# Side chains at a nanobody interface with a HARE-type domain protein

The target is the HTH HARE-type domain-containing protein from Clupeocephala.

Target sequence: MKDKQKRKKERTWAEAARMVLENFSDAPMTPKQILHVIQTKGLKEMRGTAPLACLVTMLHSQVRGDRVKNSIFFKLPGRMSLFTLKVL

Starting nanobody (VHH), numbered sequentially rather than by an antibody scheme: EVQLVESGGGLVQPGGSLRLSCAASGFTSGIIYMGWFRQAPGQEREFVALIAPKTGITDYEDSAKGRFTISRDNAKNTVYLQMNSLKPEDTGVYFCAAGVRSRVRLELKYYWGQGTQVTVSS

Computed backbone of the complex, before any changes:
Amino acid sequence: MKDKQKRKKERTWAEAARMVLENFSDAPMTPKQILHVIQTKGLKEMRGTAPLACLVTMLHSQVRGDRVKNSIFFKLPGRMSLFTLKVL
Amino acid sequence: EVQLVESGGGLVQPGGSLRLSCAASGFTSGIIYMGWFRQAPGQEREFVALIAPKTGITDYEDSAKGRFTISRDNAKNTVYLQMNSLKPEDTGVYFCAAGVRSRVRLELKYYWGQGTQVTVSS
């Protein structure tokens, strides 16, 4: 049983985070805050374990190294891990 | 012309207080954050505090938490850093910074002030 068609249609973490941040473009958010909205609005299916860890891993992958130039995400300086979008 | 102008630095005894100001002018785009960084001799600039102007969210580096307060004048693009219980390790040049959303694709601009000297010494 190798059919993954239903999973191919699922919204990615990046797409879900983008949808959240578009609604709060001038209000930086922590990954916890972003996840809360994803869950409340049903923007991504919460299957498996550690959804916060998955979101955090994705966000950090977008704001480090060479990916920074092509990412829509921006992490504010500081310790709270606040994220927003570069462009509206 | 975009400018950030700091003031309020000086010489103070340990345990003393200073209030830094940073006036921002010439910004035509939305400011995502304003904040303070400091640089001790021979070291890189280190994050001290930030404020997100629209929401008022603040963030501090660990050693500043509980001693420093960042705030913003809602009527102006001016931020303040109230520094209490100052220690010799707080000595350095304090720079105001602003992160600004660009209308150019996937680009973010950073602006820095000239810096103001803070010296904590007996």
């Amino acid at each position: 049983m190798k059919d993954k068609q239903k999973r191919k249609k699922e919204r990615t973490w990046a797409e879900a985070a983008r949808m959240v941040l578009e609604n709060f473009s001038d209000a930086p958010m922590t990954p916890k805050q972003i996840l809360h909205v994803i869950q409340t609005k049903g923007l991504k299916e919460m299957r498996g374990t550690a959804p916060l860890a998955c979101l955090v891993t994705m966000l950090h992958s977008q704001v480090r190294g060479d990916r920074v130039k092509n990412s829509i995400f921006f992490k504010l300086p500081g310790r709270m891990s606040l994220f927003t979008l570069k462009v509206l | 012309e975009v400018q950030l102008v700091e003031s309020g630095g000086g010489l103070v005894q340990p345990g003393g207080s200073l209030r830094l100001s940073c006036a921002a002018s010439g910004f035509t785009s939305g400011i995502i954050y304003m904040g303070w960084f400091r640089q001790a001799p021979g070291q890189e600039r280190e994050f001290v505090a930030l404020i997100a102007p629209k929401t008022g969210i603040t963030d501090y580096e660990d050693s500043a938490k509980g001693r420093f307060t960042i705030s913003r004048d809602n009527a102006k693009n001016t931020v303040y850093l109230q520094m209490n219980s100052l220690k010799p390790e707080d000595t350095g040049v304090y720079f105001c910074a602003a992160g600004v959303r660009s209308r150019v694709r996937l680009e973010l601009k950073y602006y820095w002030g000239q810096g103001t000297q803070v010296t904590v010494s007996s």

All structures and binding effects described here are computed predictions, not measurements.

## The CDR3 and CDR2 loops

The first variant carries R101→Y in the binder's CDR3, and it is expected to hurt binding badly. R101 hydrogen-bonds to the backbone of target S25 and L85 and lies against target S25, K86 and L88. Tyrosine yields no reliable model of the complex, so its contacts are unknown. Its long, rigid ring may be unable to present a hydrogen-bond donor where the target backbone needs one.

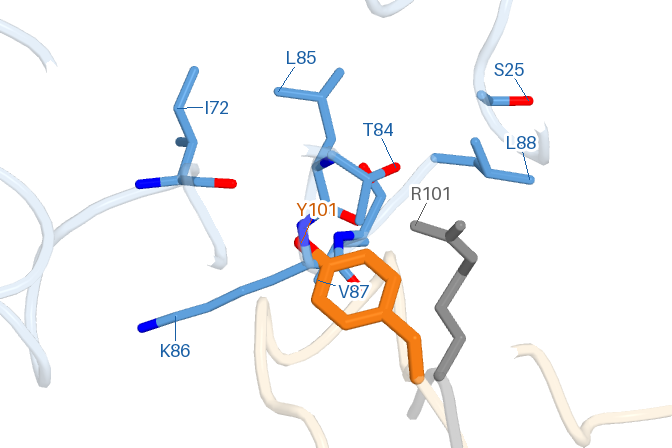
R101→Y laid onto the earlier pose, with the old side chain gray, the new one orange, and target residues including S25, L85, K86 and L88 blue. Only one of the repeated predictions is pictured each time, with dashes for its possible hydrogen bonds; the text counts only contacts that most of the models share.

L50→W, in CDR2, is disfavored by the calculation. Leucine rests against target L76 and P77, a natural pairing of nonpolar groups. The tryptophan variant cannot be placed with confidence, which suggests that being hydrophobic is not enough here.

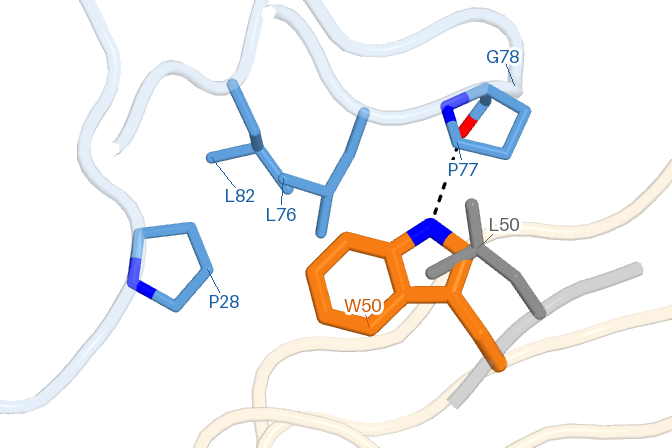
L50→W beside target L76, P77, G78 and L82.

Back in CDR3, L106→D is strongly disfavored. L106 touches target N70 and I72, while the aspartate variant has no dependable pose. A short, charged side chain probably gives up nonpolar contact and is costly to shield from water. The starting design remains the running best.

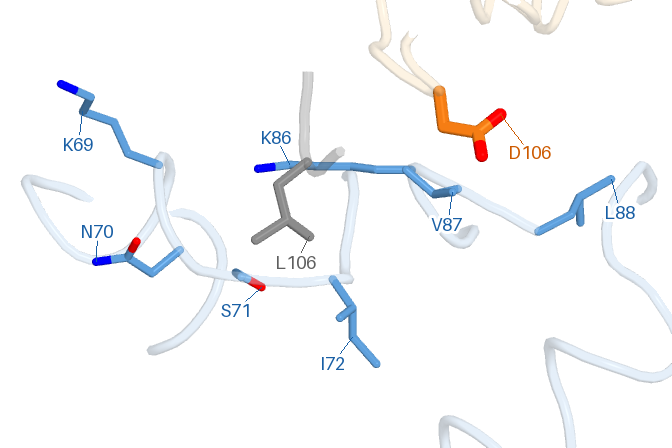
L106→D laid onto the earlier pose, near target N70, I72, V87 and L88.

The CDR2 swap A52→V is expected to help. Both residues contact target P28, and valine's extra methyl groups plausibly fit more snugly against the proline ring. Binder T55 loses its contact with target A27, evidently an affordable loss. This variant becomes the running best, so V52 is carried forward.

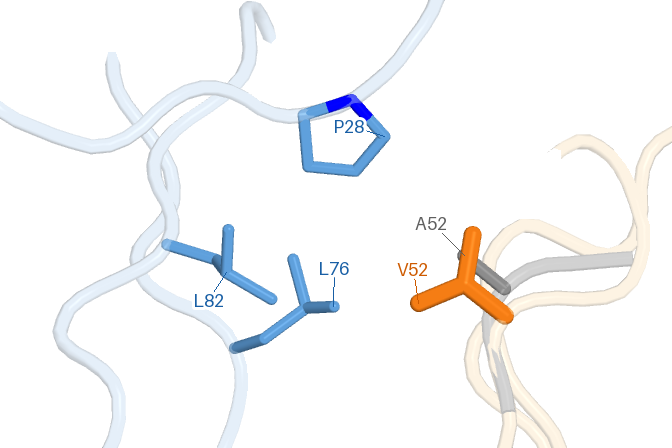
A52→V with target P28, L76 and L82.

Made on that new background, L50→Y is expected to hurt a great deal. Leucine here touches only target P77, whereas tyrosine reaches target L76, P77 and L82 and hydrogen-bonds to the P77 backbone. Binder L106 also gains target V87. However, binder I32 loses target L76, and binder Y33 and F37 lose target P77. The ring seems to make its own contacts at its neighbors' expense, so a swap has to be judged across the whole interface.

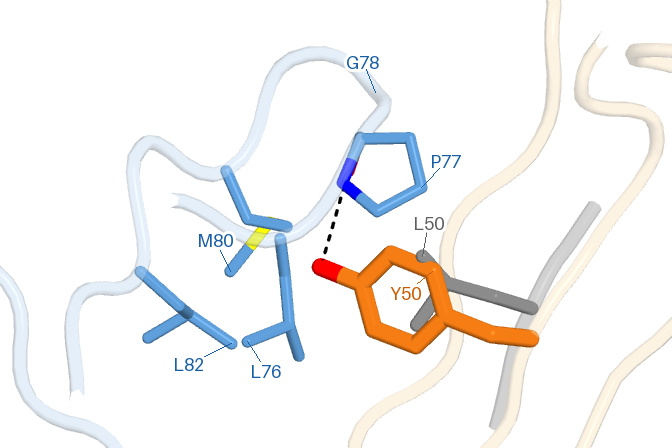
L50→Y among target L76, P77, M80 and L82.

The calculation strongly disfavors R101→D. In the running best, arginine hydrogen-bonds to target T84 and the L85 backbone and lies along target K86 and L88. Aspartate keeps no steady contact, and binder I32 and Y33 lose target L76 and P77, respectively. A likely reason is that a short carboxylate can neither span the gap nor donate a hydrogen bond.

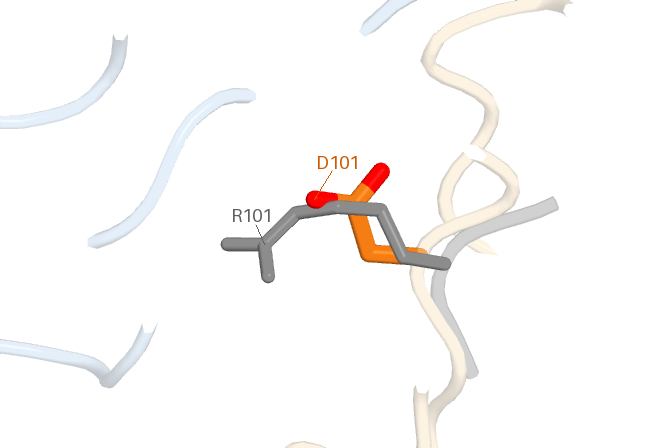
R101→D, with the old binder laid onto the new pose and no target residue close enough to draw.

L50→F is also expected to hurt severely. Leucine's contact with target P77 gives way to a complex too uncertain to interpret. Since tryptophan, tyrosine and phenylalanine all fare worse than leucine, aromatic rings appear to fit this site poorly.

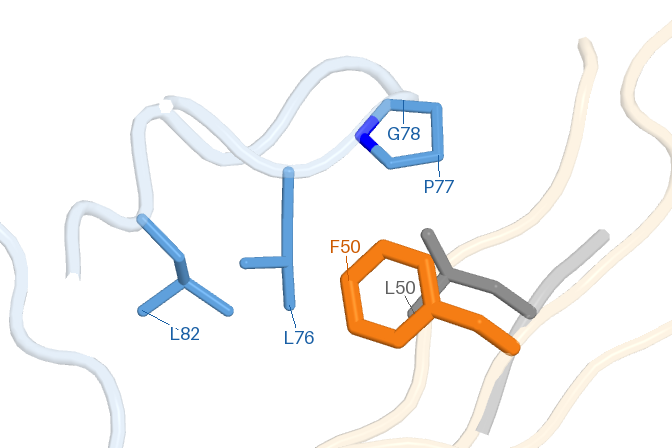
L50→F next to target L76, P77, G78 and L82.

E107→G, in CDR3, is heavily disfavored. Glutamate only grazes target K86, and glycine only grazes target K86 and V87, so the direct contacts explain little. Elsewhere, binder I32 loses target L76 and binder R101 loses target K86. Glycine may loosen the loop, or the negative charge may be useful near the target's lysine.

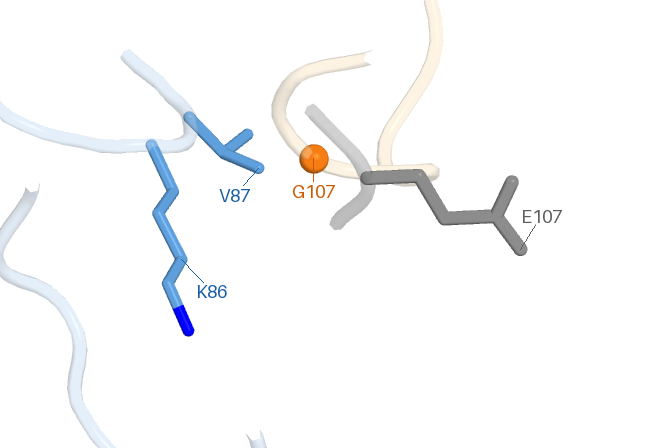
E107→G near target K86 and V87.

The calculation favors R101→H. Histidine keeps the hydrogen bond to the target L85 backbone and the contact with target L88. It rests against target T84 instead of hydrogen-bonding to it and gives up target K86, while binder I32 gains target F74. Set beside tyrosine and aspartate, this suggests that the site suits a compact donor able to reach the backbone. H101 joins V52 in the running best.

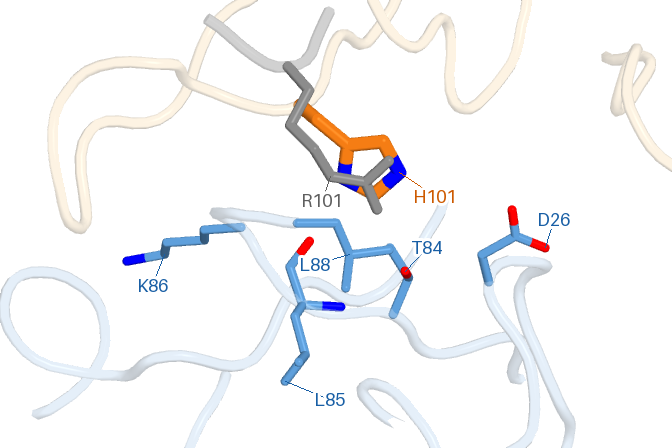
R101→H with target T84, L85, K86 and L88.

## The target's 76–80 loop and the surface around it

D59→I, in the binder's CDR2, is expected to do substantial harm. Aspartate sits against target G78 and M80 and hydrogen-bonds to the backbone of target R79 and M80. A carboxylate is well suited to accepting bonds from the exposed amide groups of a loop. Isoleucine cannot do so, which may be why no trustworthy pose emerges.

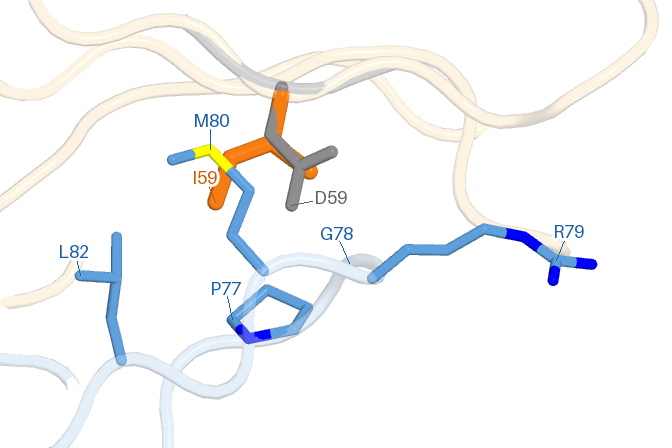
D59→I laid onto the earlier pose, beside target G78, R79 and M80.

The variant with L50→K is strongly disfavored by the calculation. Lysine trades leucine's nonpolar contact with target P77 for contact with target L76 and a hydrogen bond to the P77 backbone. That bond probably fails to repay the cost of bringing a charge into nonpolar surroundings.

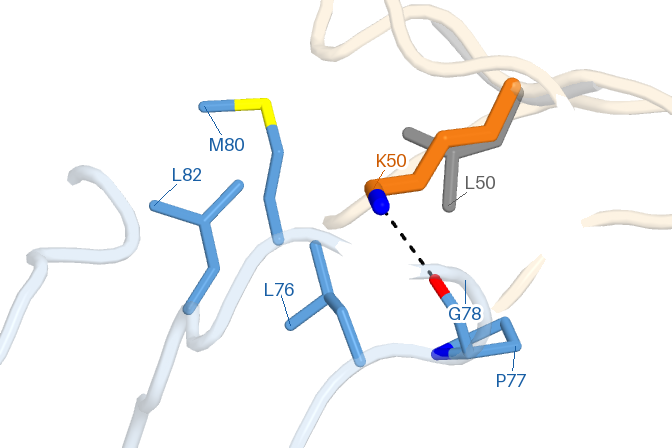
L50→K with target L76, P77, G78 and M80.

In CDR3, V104→I is expected to make no appreciable difference. Either side chain only brushes target V87, so the added carbon apparently finds little to do. The running best keeps V104.

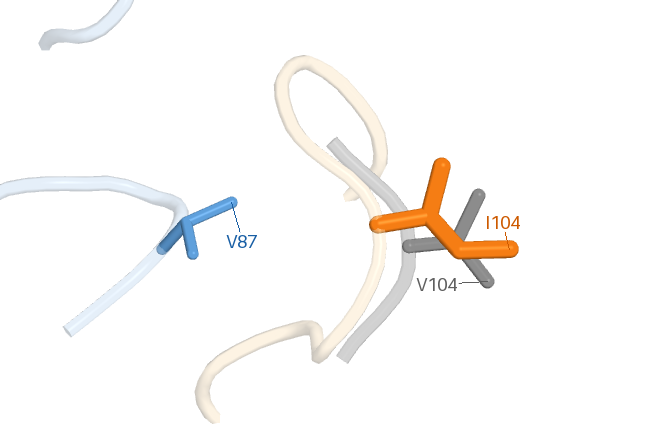
V104→I beside target V87.

The CDR1 swap I32→Y is expected to hurt greatly. Isoleucine nestles against target F74, L76 and T84. Tyrosine lies instead against target D26, A27, P28 and T84, with a hydrogen bond to T84. Although binder I57 gains target L82, binder Y33 loses target F74 and P77, and binder S102 loses a backbone hydrogen bond with target K86. The larger residue seems to disturb the seating of both CDR1 and CDR3.

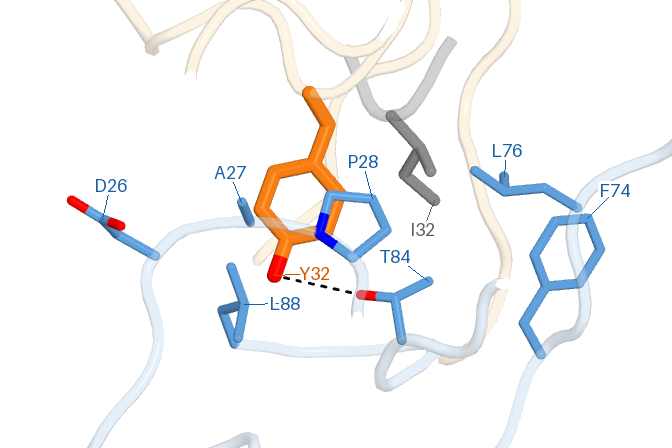
I32→Y among target D26, A27, P28, F74, L76 and T84.

V52→W is sharply disfavored. Valine contacts target P28, but with tryptophan the binder has no convincing placement. The space that accepts a step from alanine to valine is probably too small for an indole ring.

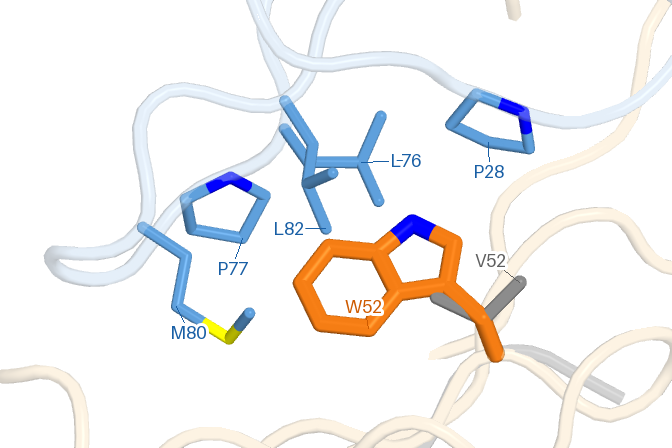
V52→W laid onto the earlier pose, near target P28, L76 and L82.

The calculation also weighs heavily against L50→A. Alanine loses leucine's contact with target P77 and makes no lasting one of its own. Binder I32 shifts from target F74, L76 and T84 to target D26 and P28, and binder H101 gains a hydrogen bond to the target S25 backbone. With smaller, aromatic and charged replacements all disfavored, position 50 appears to need both leucine's shape and its nonpolar character.

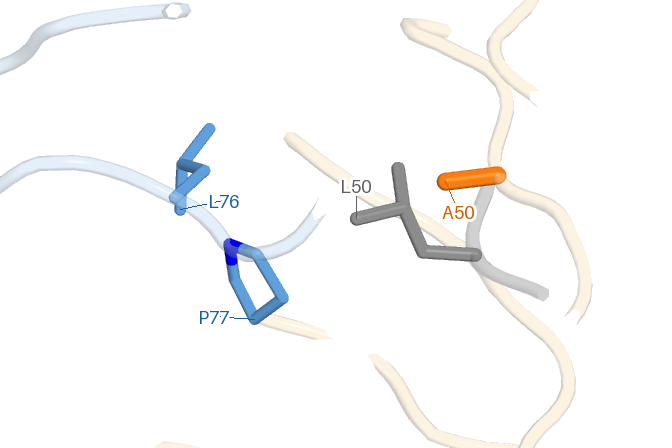
L50→A next to target L76 and P77.

## Around target P28, F74 and L88

I32→L is expected to hurt markedly. Where isoleucine meets target F74, L76 and T84, leucine meets only target P28, and binder Y33 and F37 both lose target P77. Leucine and isoleucine are isomers, so the difference presumably lies in where the side chain branches. Even a conservative swap can carry a large predicted cost.

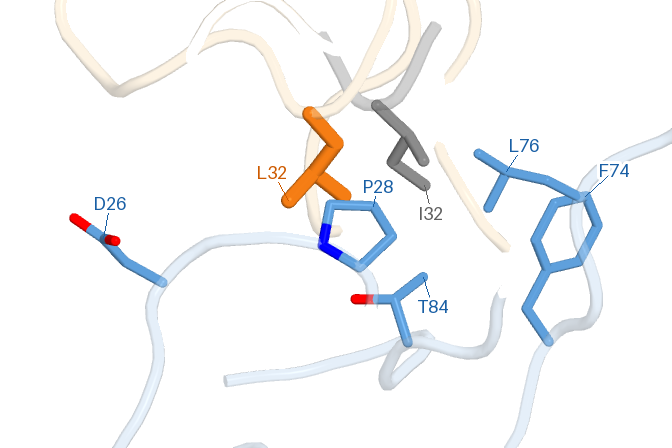
I32→L with target P28, F74, L76 and T84.

G99→L, in CDR3, is favored by the calculation. Glycine has no steady target contact, whereas leucine reaches the ring of target F74. Binder L106 also gains contact with target L88, including a hydrogen bond between their backbones. Covering F74 and securing CDR3 plausibly account for the benefit, and L99 enters the running best.

Binder I32 meanwhile leaves target F74, L76 and T84 for P28. A similar shift accompanies the disfavored I32→L and L50→A, so that shift alone cannot explain their outcomes.

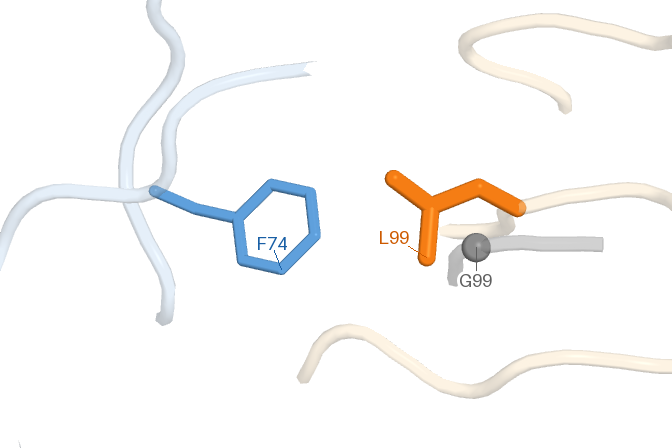
G99→L beside target F74.

L106→R is neither favored nor disfavored to any clear degree. Like leucine, arginine lies against target L88 and makes the backbone hydrogen bond with it. That bond needs no particular side chain, and arginine's long hydrocarbon stem may stand in for leucine in a way that aspartate, tried on the starting design, cannot. The running best retains L106.

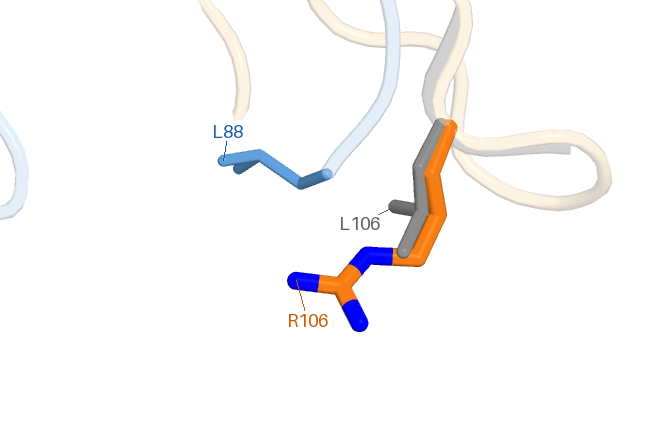
L106→R next to target L88.

V52→Y is expected to hurt badly. Valine sits against target P28, while the tyrosine variant settles into no reliable pose. As with tryptophan, crowding is the likely explanation, though there are no new contacts to confirm it.

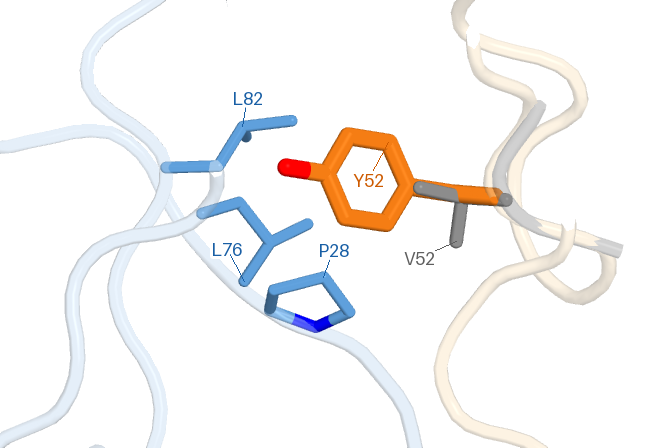
V52→Y laid onto the earlier pose, with target P28, L76 and L82.

## The whole interface

The overall best design combines A52→V, R101→H and G99→L. The calculation favors it by a wide margin over the start, and its interface is predicted with confidence.

Final sequence: EVQLVESGGGLVQPGGSLRLSCAASGFTSGIIYMGWFRQAPGQEREFVALIVPKTGITDYEDSAKGRFTISRDNAKNTVYLQMNSLKPEDTGVYFCAALVHSRVRLELKYYWGQGTQVTVSS

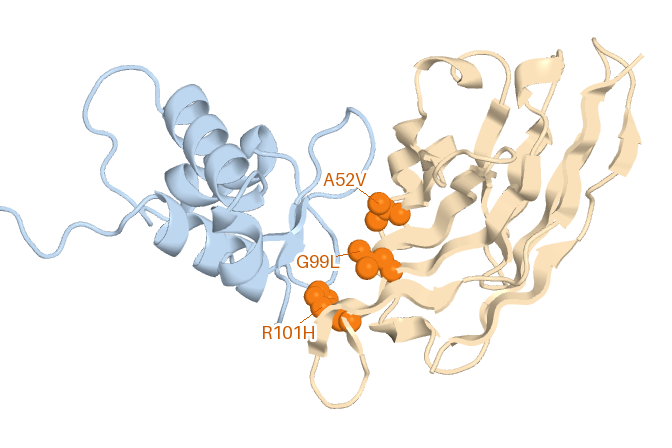
The whole final complex, with the target pale blue, the binder pale orange, and the side chains from A52→V, R101→H and G99→L as orange spheres.

Against this target, the predictions favor closely fitted nonpolar side chains over target P28, F74, L76 and P77. Binder L50, Y33 and framework F47 cover the target's L76–G78 stretch, binder L99, L108 and Y110 gather around target F74, and the beta-branched binder I32 and V52 meet target P28. The swaps support leucine at 50 and 99, isoleucine at 32 and valine at 52, while the other roles rest on modelled contacts alone.

Around this patch, the predictions favor hydrogen bonds to the target's backbone, from aspartate at binder 59 to target R79 and M80 and from histidine at binder 101 to target L85. In the final model, the backbones of binder L106 and L108 also pair with target L88 and K86, binder K54 bonds to the target D26 backbone, and binder D62 forms a salt bridge with target R79. There is some latitude at binder 104, which accepts isoleucine, and at 106, which accepts arginine.

On the binder, the predictions argue against aromatic rings at 50 and 52, alanine or lysine at 50, tyrosine or leucine at 32, and isoleucine at 59. In CDR3 they disfavor aspartate at 101 or 106, tyrosine at 101 and glycine at 107. Overall, they favor side chains sized to the available space, with the hydrogen bonds from positions 59 and 101 kept in place.